User: The target is a rubrerythrin diiron-binding domain-containing protein from Desulfuromonadia.

Target sequence: MTILETSWVQGNDREIEELVRLVNEAIALELNASRLYALFQDLFPDDGEFWQTLSIEEENHANLLRNGRRLFLPEGRFPRELLPESLEPLVEKNRELETLFDRYEQTPPSREEAFRTALVLEESAGELHFQRAMESRAPSWTLKVFQTLNNDDRDHANRLRDYMAAKGIAE

Starting binder: MTPEQRARVAELTGELKLLVVLKDIFEDDQQALLAIGNRSSREEELLAIVTRQKQETKDKIDQTIAQIIAVIAAA

Modelled complex:
């Protein structure tokens, strides 16, 4: 049928399935971050533009990962630098975020707690790996696609720190 | 269009965006390699790879555009 599909047998089906699970969990992390920041936008309108911007950027990260999964993963070209080495830290973080989101819907955090929670999230597995990939100086061709499309929405942890400092919110 | 057709077009448009960037990356590498006045054997190998990859990406772009048109025409 296609020589490219036949010659693409570079990894076994188990390795491909493990990568798919890892990418799917990374997408879920970006979407959980996005909806958490959208909740903070609703809860803290004085900071609303800041939270809206981060929420949109996390949704864009999810879309990039989703499209990259469809295009690059079947060809064995998905850039692994975007992801942690194993699935478990992402699964655990997503469970924590889902629980946290439900709790915050019922019992909203203080403004200061929202910022500290976001900073912890941005420095955790998944978000950290994505940011390091954006900083890579020797990217593969497919990682360059992600870097190019993500040029203006990087470094969320430092942007949180800068905003908190400007607003007098201690870490 | 139905919500399903709109979602499919959005998917294909997102893929097209990545493909266009990838094609441009291969184009830039190809042009850089072509500009070398006396390419090494390794640089000739890379030029062949990049040229093939650019063409394959262009073909995927054409296929993706055709799929978008087909979804819109069916609406």
């Amino acid at each position: 049928m296609t020589i490219l599909e036949t010659s693409w047998v570079q990894g076994n089906d188990r390795e491909i399935e493990e990568l798919v699970r890892l990418v799917n969990e990374a997408i879920a992390l970006e979407l959980n971050a996005s909806r958490l920041y959208a909740l903070f936008q609703d809860l803290f309108p004085d900071d609303g533009e800041f939270w809206q911007t981060l929420s949109i950027e996390e949704e864009n990260h999810a879309n990039l990962l989703r499209n990259g999964r469809r295009l690059f993963l079947p060809e064995g070209r998905f850039p692994r630098e975007l992801l942690p080495e194993s699935l478990e830290p992402l699964v655990e973080k997503n469970r924590e975020l889902e629980t946290l989101f439900d709790r915050y819907e019922q019992t909203p955090p203080s403004r200061e707690e929202a910022f500290r929670t976001a900073l912890v999230l941005e420095e955790s597995a998944g978000e950290l790996h994505f940011q390091r990939a954006m900083e890579s100086r020797a990217p593969s061709w497919t990682l360059k696609v992600f870097q190019t499309l993500n040029n203006d929405d990087r470094d969320h942890a430092n942007r949180l720190r800068d905003y908190m400092a400007a607003k007098g919110i201690a870490e | 269009m139905t919500p399903e057709q709109r979602a499919r077009v959005a998917e294909l448009t997102g893929e097209l965006k990545l493909l266009v960037v990838l094609k441009d990356i291969f184009e830039d590498d190809q042009q850089a390699l072509l500009a070398i006045g006396n390419r090494s054997s390794r640089e000739e190998e890379l030029l062949a790879i990049v040229t093939r990859q650019k063409q394959e990406t262009k073909d995927k772009i054409d296929q993706t555009i055709a799929q978008i048109i087909a979804v819109i025409a069916a609406a």

Reply: Every structure and outcome here is predicted, and none rests on measured binding.

User: The first mutant is Glu15Asp, in the binder's first helix. Glu15 lies against target Arg70 and forms a salt bridge with it. Is the swap good or bad news for binding?

Reply: Very good news, by prediction. Asp15 keeps the bridge, hydrogen-bonds to target Asn67 and touches target Leu71, while binder Glu11 gains a backbone hydrogen bond with Asn67. The shorter side chain probably places its charge where it can reach both polar partners. This becomes the working design.

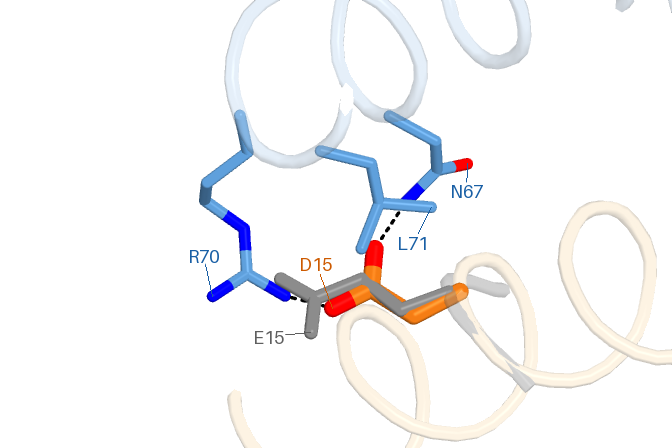
Glu15Asp beside target Asn67, Arg70 and Leu71, with the old side chain gray, the new one orange and target residues blue. The close-ups each come from a single predicted structure, whose polar contacts are dashed; only those that persist from model to model count as bonds in the text.

User: Val50, in the binder's second helix, rests on target Trp141. Summarise the consequence of Val50Ala.

Reply: Reduced predicted binding. Ala50 makes no lasting contact, probably because a lone methyl falls short of the ring in this setting. Val50 stays.

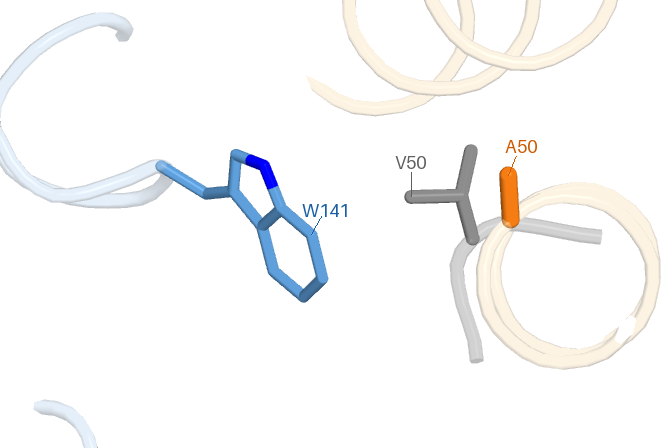
Val50Ala with target Trp141.

User: Binder Ile49 also leans on target Trp141. Say we engineer Ile49Glu: gain, loss or no real change?

Reply: A predicted gain. Glu49 only grazes target Arg77 and Trp141, so the contacts do not readily explain it. The working design now carries Asp15 and Glu49.

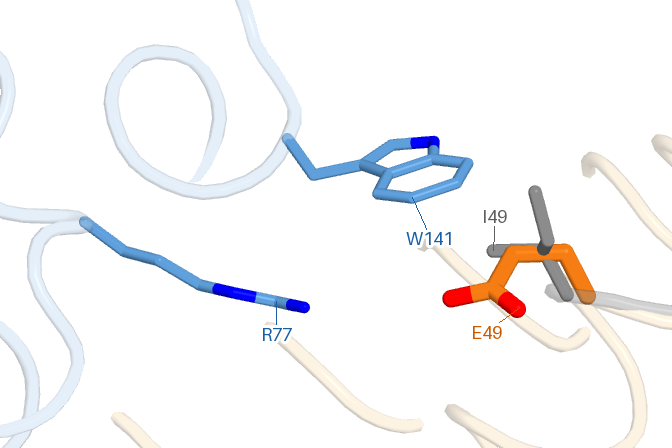
Ile49Glu with target Arg77 and Trp141.

User: Binder Asp15 engages target Asn67, Arg70 and Leu71. Briefly: Asp15Asn and binding?

Reply: It greatly impairs predicted binding. Asn15 touches and hydrogen-bonds to Arg70, but loses the salt bridge and the other partners. Binder Glu11's backbone bond also moves from Asn67 to Arg70. Asparagine is about the size of aspartate, which suggests the charge helps organise this network. Asp15 stays.

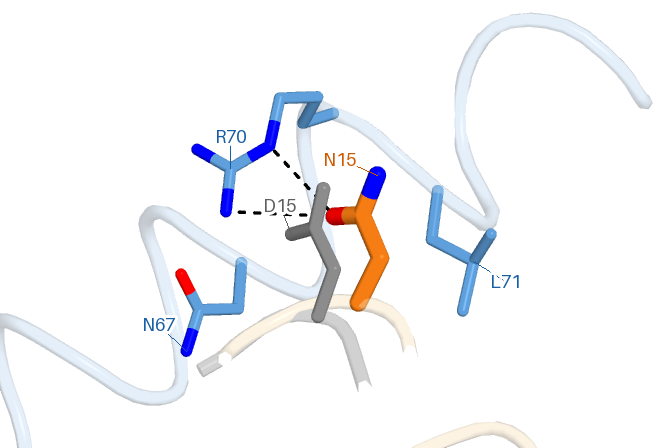
Asp15Asn with target Asn67, Arg70 and Leu71.

User: Thr64, in the binder's second helix, has no stable target contact. Does Thr64Leu reduce affinity?

Reply: No, predicted affinity seems steady. Leu64 also stays clear of the target, which is probably why little changes, although binder Glu11 loses its backbone bond with target Asn67. The swap is not kept.

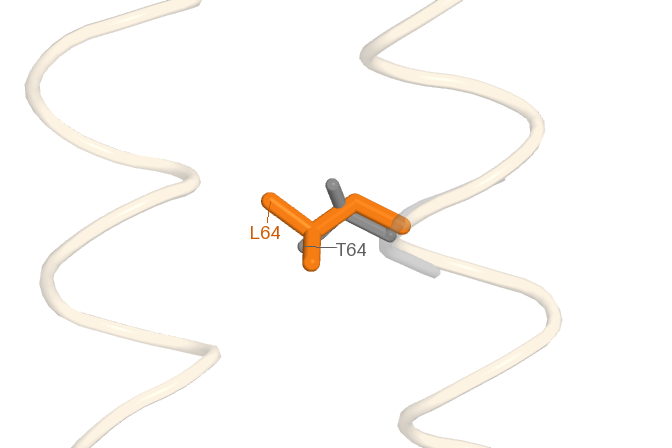
Thr64Leu, with no target residue near enough to draw.

User: Binder Val21 sits against target Val145, Thr148 and Leu149, while binder Phe26 and Val50 meet target Trp141. Is Val21Thr/Phe26Leu/Val50Ala good or bad news?

Reply: Good news for predicted binding. All three new residues keep those partners, and Trp141 gains contact with binder Gln53 while losing binder Leu46. Ala50 now reaches the ring, unlike in the earlier single mutant, so the smaller side chains may let this patch settle differently. No one swap can take the credit, and all three join the working design.

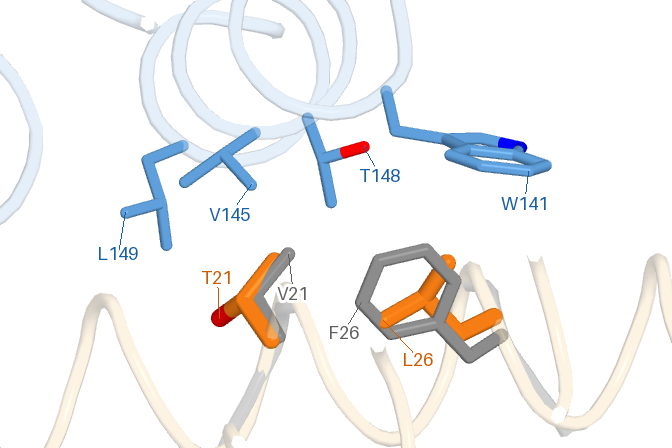
Val21Thr and Phe26Leu with target Trp141, Val145, Thr148 and Leu149.

User: Binder Arg8 lies near the like-charged target Arg70, binder Leu19 touches target Leu71, and binder Lys60 pairs with target Glu75. Say we engineer Arg8Lys/Leu19Arg/Lys60Ile: gain, loss or no real change?

Reply: A large predicted loss. Lys8 has no regular partner, Arg19 touches Leu71 and bridges to Glu75, and Ile60 merely brushes Glu75. Binder Glu11 and Asp15 lose their hydrogen bonds with target Asn67, and Glu11 its bridge to Arg70. That disruption may outweigh the new bridge, though the swaps' effects cannot be separated. None is kept.

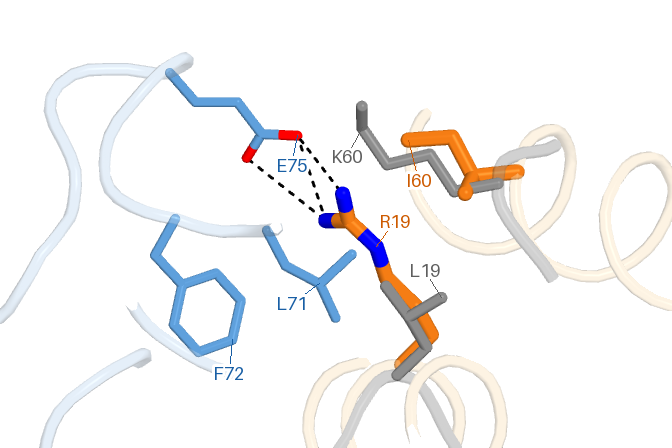
Leu19Arg and Lys60Ile with target Leu71, Phe72 and Glu75.

User: Binder Leu18 nestles among target Leu64, Asn67, Leu71, Phe72, Val145 and Leu149. Binder Asp15 holds target Asn67, Arg70 and Leu71, and binder Ala50 meets target Trp141. Summarise the consequence of Asp15Tyr/Leu18Tyr/Ala50Phe.

Reply: Sharply reduced predicted binding. The binder cannot be placed reliably, so its new contacts are unknown. Three aromatic rings may crowd the interface, and the charge at binder position 15 is gone too. The working design stands.

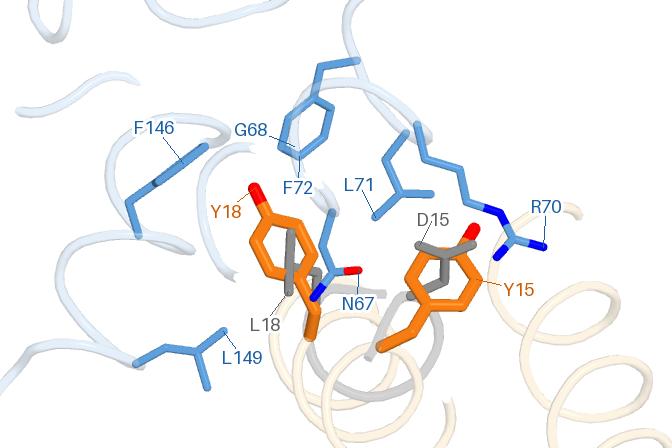
Leu18Tyr and Asp15Tyr with target residues including Asn67, Arg70, Leu71, Phe72 and Leu149.

User: Glu56, in the binder's second helix, bridges to target Arg77 but sits near the like-charged target Glu75. Briefly: Glu56Lys and binding?

Reply: No real effect is predicted. Lys56 bridges to Glu75 instead. The target offers both charges here, so one pairing plausibly substitutes for the other. Glu56 stays.

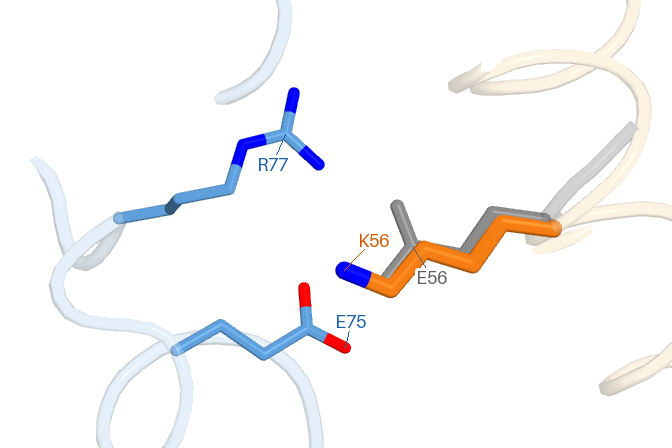
Glu56Lys with target Glu75 and Arg77.

User: Binder Glu11 bridges to target Arg70 and has a backbone bond with target Asn67, which binder Gly14 skims. Binder Asp29 hydrogen-bonds to target Trp141 and bridges to target Lys144. Does Glu11Tyr/Gly14Glu/Asp29Asn reduce affinity?

Reply: Yes, predicted affinity falls steeply. Tyr11 touches and hydrogen-bonds to Arg70, Asn29 does likewise with Trp141, and Glu14 hardly reaches Asn67. The binder shifts, its Asp15 losing the bond to Asn67 and its Lys17 leaving target Leu149. Losing salt bridges at both ends of the contact surface may be responsible, as may the bulk replacing glycine. These swaps are dropped.

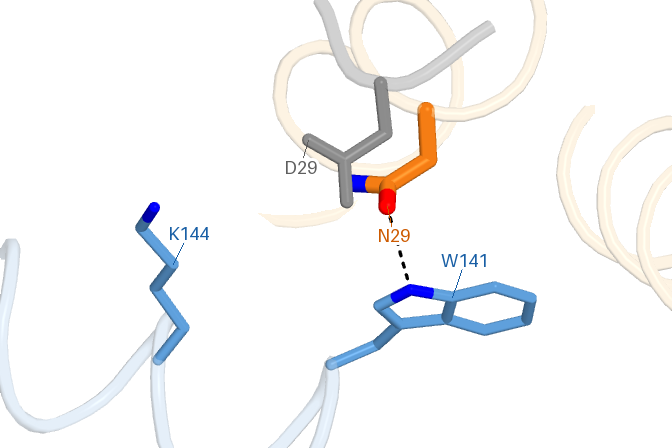
Asp29Asn with target Trp141 and Lys144.

User: Binder Leu19, Ala50 and Glu56 contact target Leu71, Trp141 and Arg77, respectively. Is Leu19Ile/Ala50Asn/Glu56Lys good or bad news?

Reply: Bad news for predicted binding. Ile19 and Asn50 keep the same neighbours, while Lys56 bridges to target Glu75 and binder Lys60 loses its own bridge there. Glu56Lys alone is neutral, so the cost probably comes from isoleucine's branching, a polar amide against the ring, or the combination. The working design is unchanged.

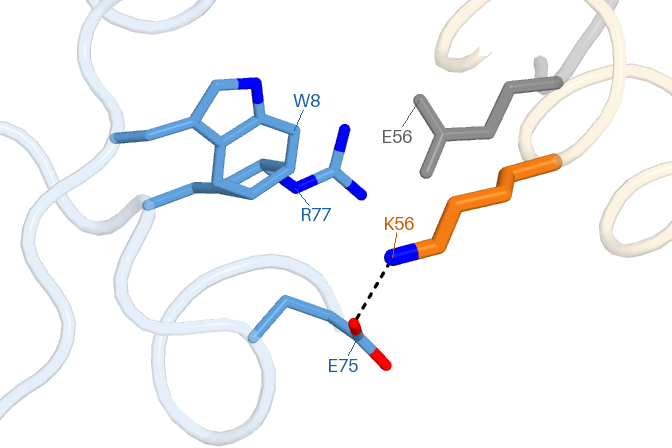
Glu56Lys with target Trp8, Glu75 and Arg77.

User: Back to binder Asp15, set among target Asn67, Arg70 and Leu71. Summarise the consequence of Asp15Trp.

Reply: Greatly reduced predicted binding, with no trustworthy bound arrangement to inspect. A large, uncharged ring presumably fits poorly where the short acid sits. Asp15 stays.

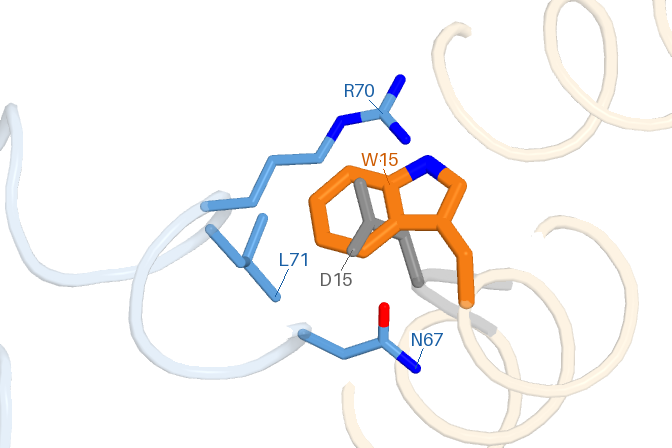
Asp15Trp with target Asn67, Arg70 and Leu71.

User: Binder Glu11 engages target Asn67 and Arg70, and binder Thr21 touches target Val145, Thr148 and Leu149. The binder's terminal Ala75 has no steady partner. Say we engineer Glu11Asp/Thr21Ala/Ala75Ser: gain, loss or no real change?

Reply: No real change is predicted. Asp11 keeps only the backbone bond with Asn67, Ala21 touches only Leu149, and Ser75 remains free. Binder Lys17 also leaves Leu149. The lost contacts may be secondary, unless the swaps offset one another. None is carried forward.

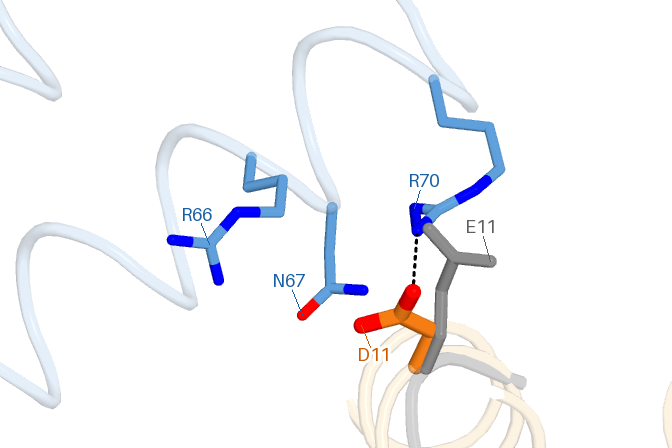
Glu11Asp with target Arg66, Asn67 and Arg70.

User: Binder Arg8 puts a positive charge near target Arg70. Briefly: Arg8His and binding?

Reply: Essentially no predicted effect. His8 removes the like-charge pairing and makes no lasting contact, suggesting that any repulsion at this edge costs little. Arg8 stays.

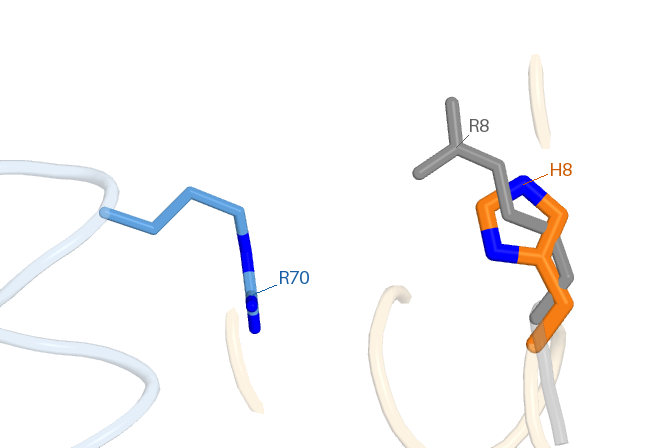
Arg8His with target Arg70.

User: Binder Lys17 lies against target Leu149, and binder Glu49 and Ala50 both now rest on target Trp141. Does Lys17Gln/Glu49Trp/Ala50Trp reduce affinity?

Reply: Yes, predicted affinity drops a long way. Gln17 keeps Leu149, both tryptophans touch Trp141, and Trp49 also reaches target Ile3. However, Trp141 loses its hydrogen bond to binder Asp29 and its contact with binder Gln53. The big rings may displace better partners, though no swap is isolated here. The mutant is set aside.

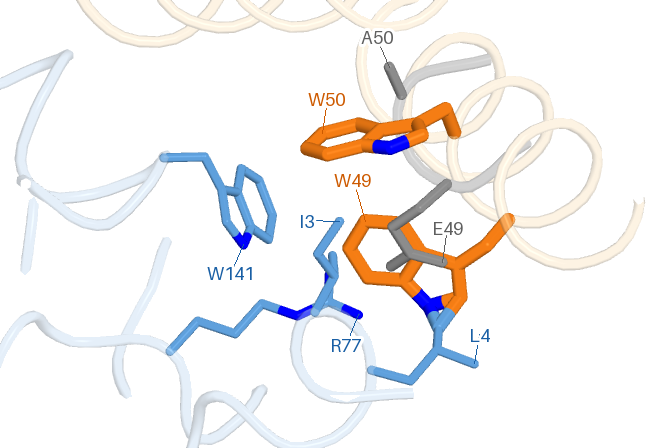
Glu49Trp and Ala50Trp with target Ile3, Leu4, Arg77 and Trp141.

User: Binder Asp15 bonds to target Asn67 and Arg70 and touches target Leu71. Is Asp15Val good or bad news?

Reply: Bad news by prediction, though milder than asparagine or tryptophan. Val15 lies against Asn67 and Leu71 without the polar bonds. Binder Glu11 loses its backbone bond with Asn67 and its packing against Arg70, and binder Leu18 leaves target Phe72. Compact, nonpolar packing may partly compensate, but this site seems to prefer short reach and negative charge together. Asp15 stays.

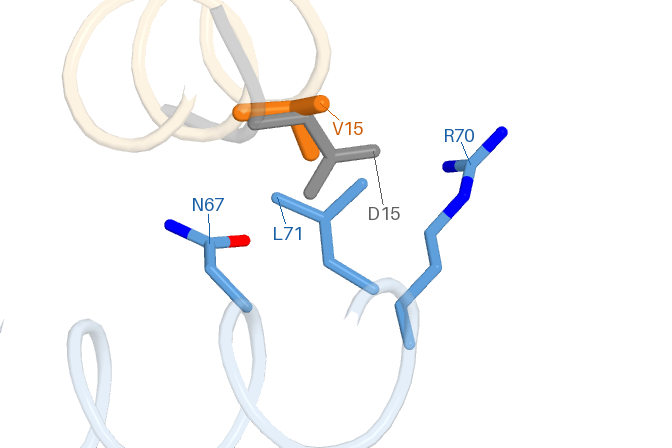
Asp15Val with target Asn67, Arg70 and Leu71.

User: Binder Glu49 rests on target Trp141. Does Glu49Val reduce affinity?

Reply: No, predicted affinity seems steady. Val49 still touches Trp141, and binder Glu56 no longer sits close to target Glu75. A negative charge at position 49 thus appears unnecessary here, leaving the earlier gain over isoleucine unexplained. Glu49 stays.

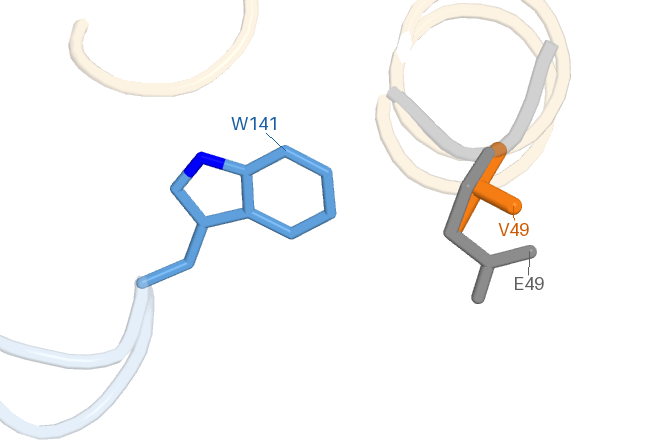
Glu49Val with target Trp141.

User: Which design comes out best overall?

Reply: The working design with Glu15Asp/Val21Thr/Phe26Leu/Ile49Glu/Val50Ala. It is predicted to bind far better than the start, and its interface is modelled with confidence.

Final sequence: MTPEQRARVAELTGDLKLLVTLKDILEDDQQALLAIGNRSSREEELLAEATRQKQETKDKIDQTIAQIIAVIAAA

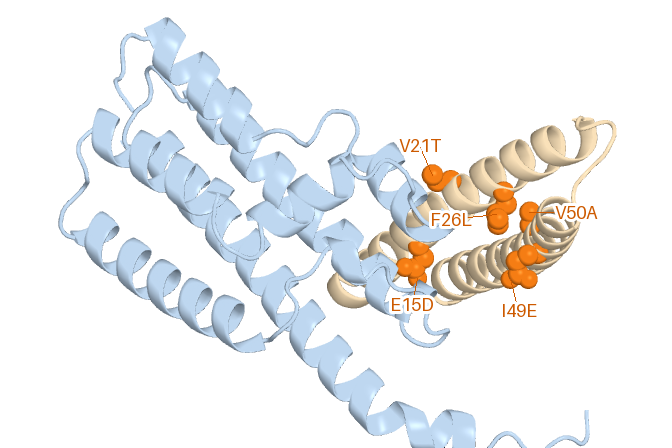
The whole final complex, with the target pale blue, the binder pale orange and side chains that differ from the start as orange spheres.

User: What does this target want from a binder?

Reply: Most clearly, the predictions favor aspartate at binder position 15, joining target Asn67 and Arg70. Longer, neutral and bulky replacements all fare worse.

Along the first helix, the favored design has Leu18, Leu19, Leu22 and Ile25 covering the nonpolar surface around target Leu71, Phe72, Val145 and Leu149, although no single swap tests them. Around target Trp141, the predictions favor modest side chains: binder Leu26 and Ala50, in combination with Thr21 on the neighbouring patch, and glutamate or valine at 49. Binder Asp29 adds polar links to target Trp141 and Lys144, while binder Gln53 and Lys60 meet target Arg77 and Glu75. Binder positions 8, 56 and 64 tolerate the single swaps tried.

The predictions argue against large aromatics at binder position 15. On the less direct evidence of combined swaps, they also disfavor such rings at 18, 49 and 50, and changes that remove the salt bridges of binder Asp29 or Lys60.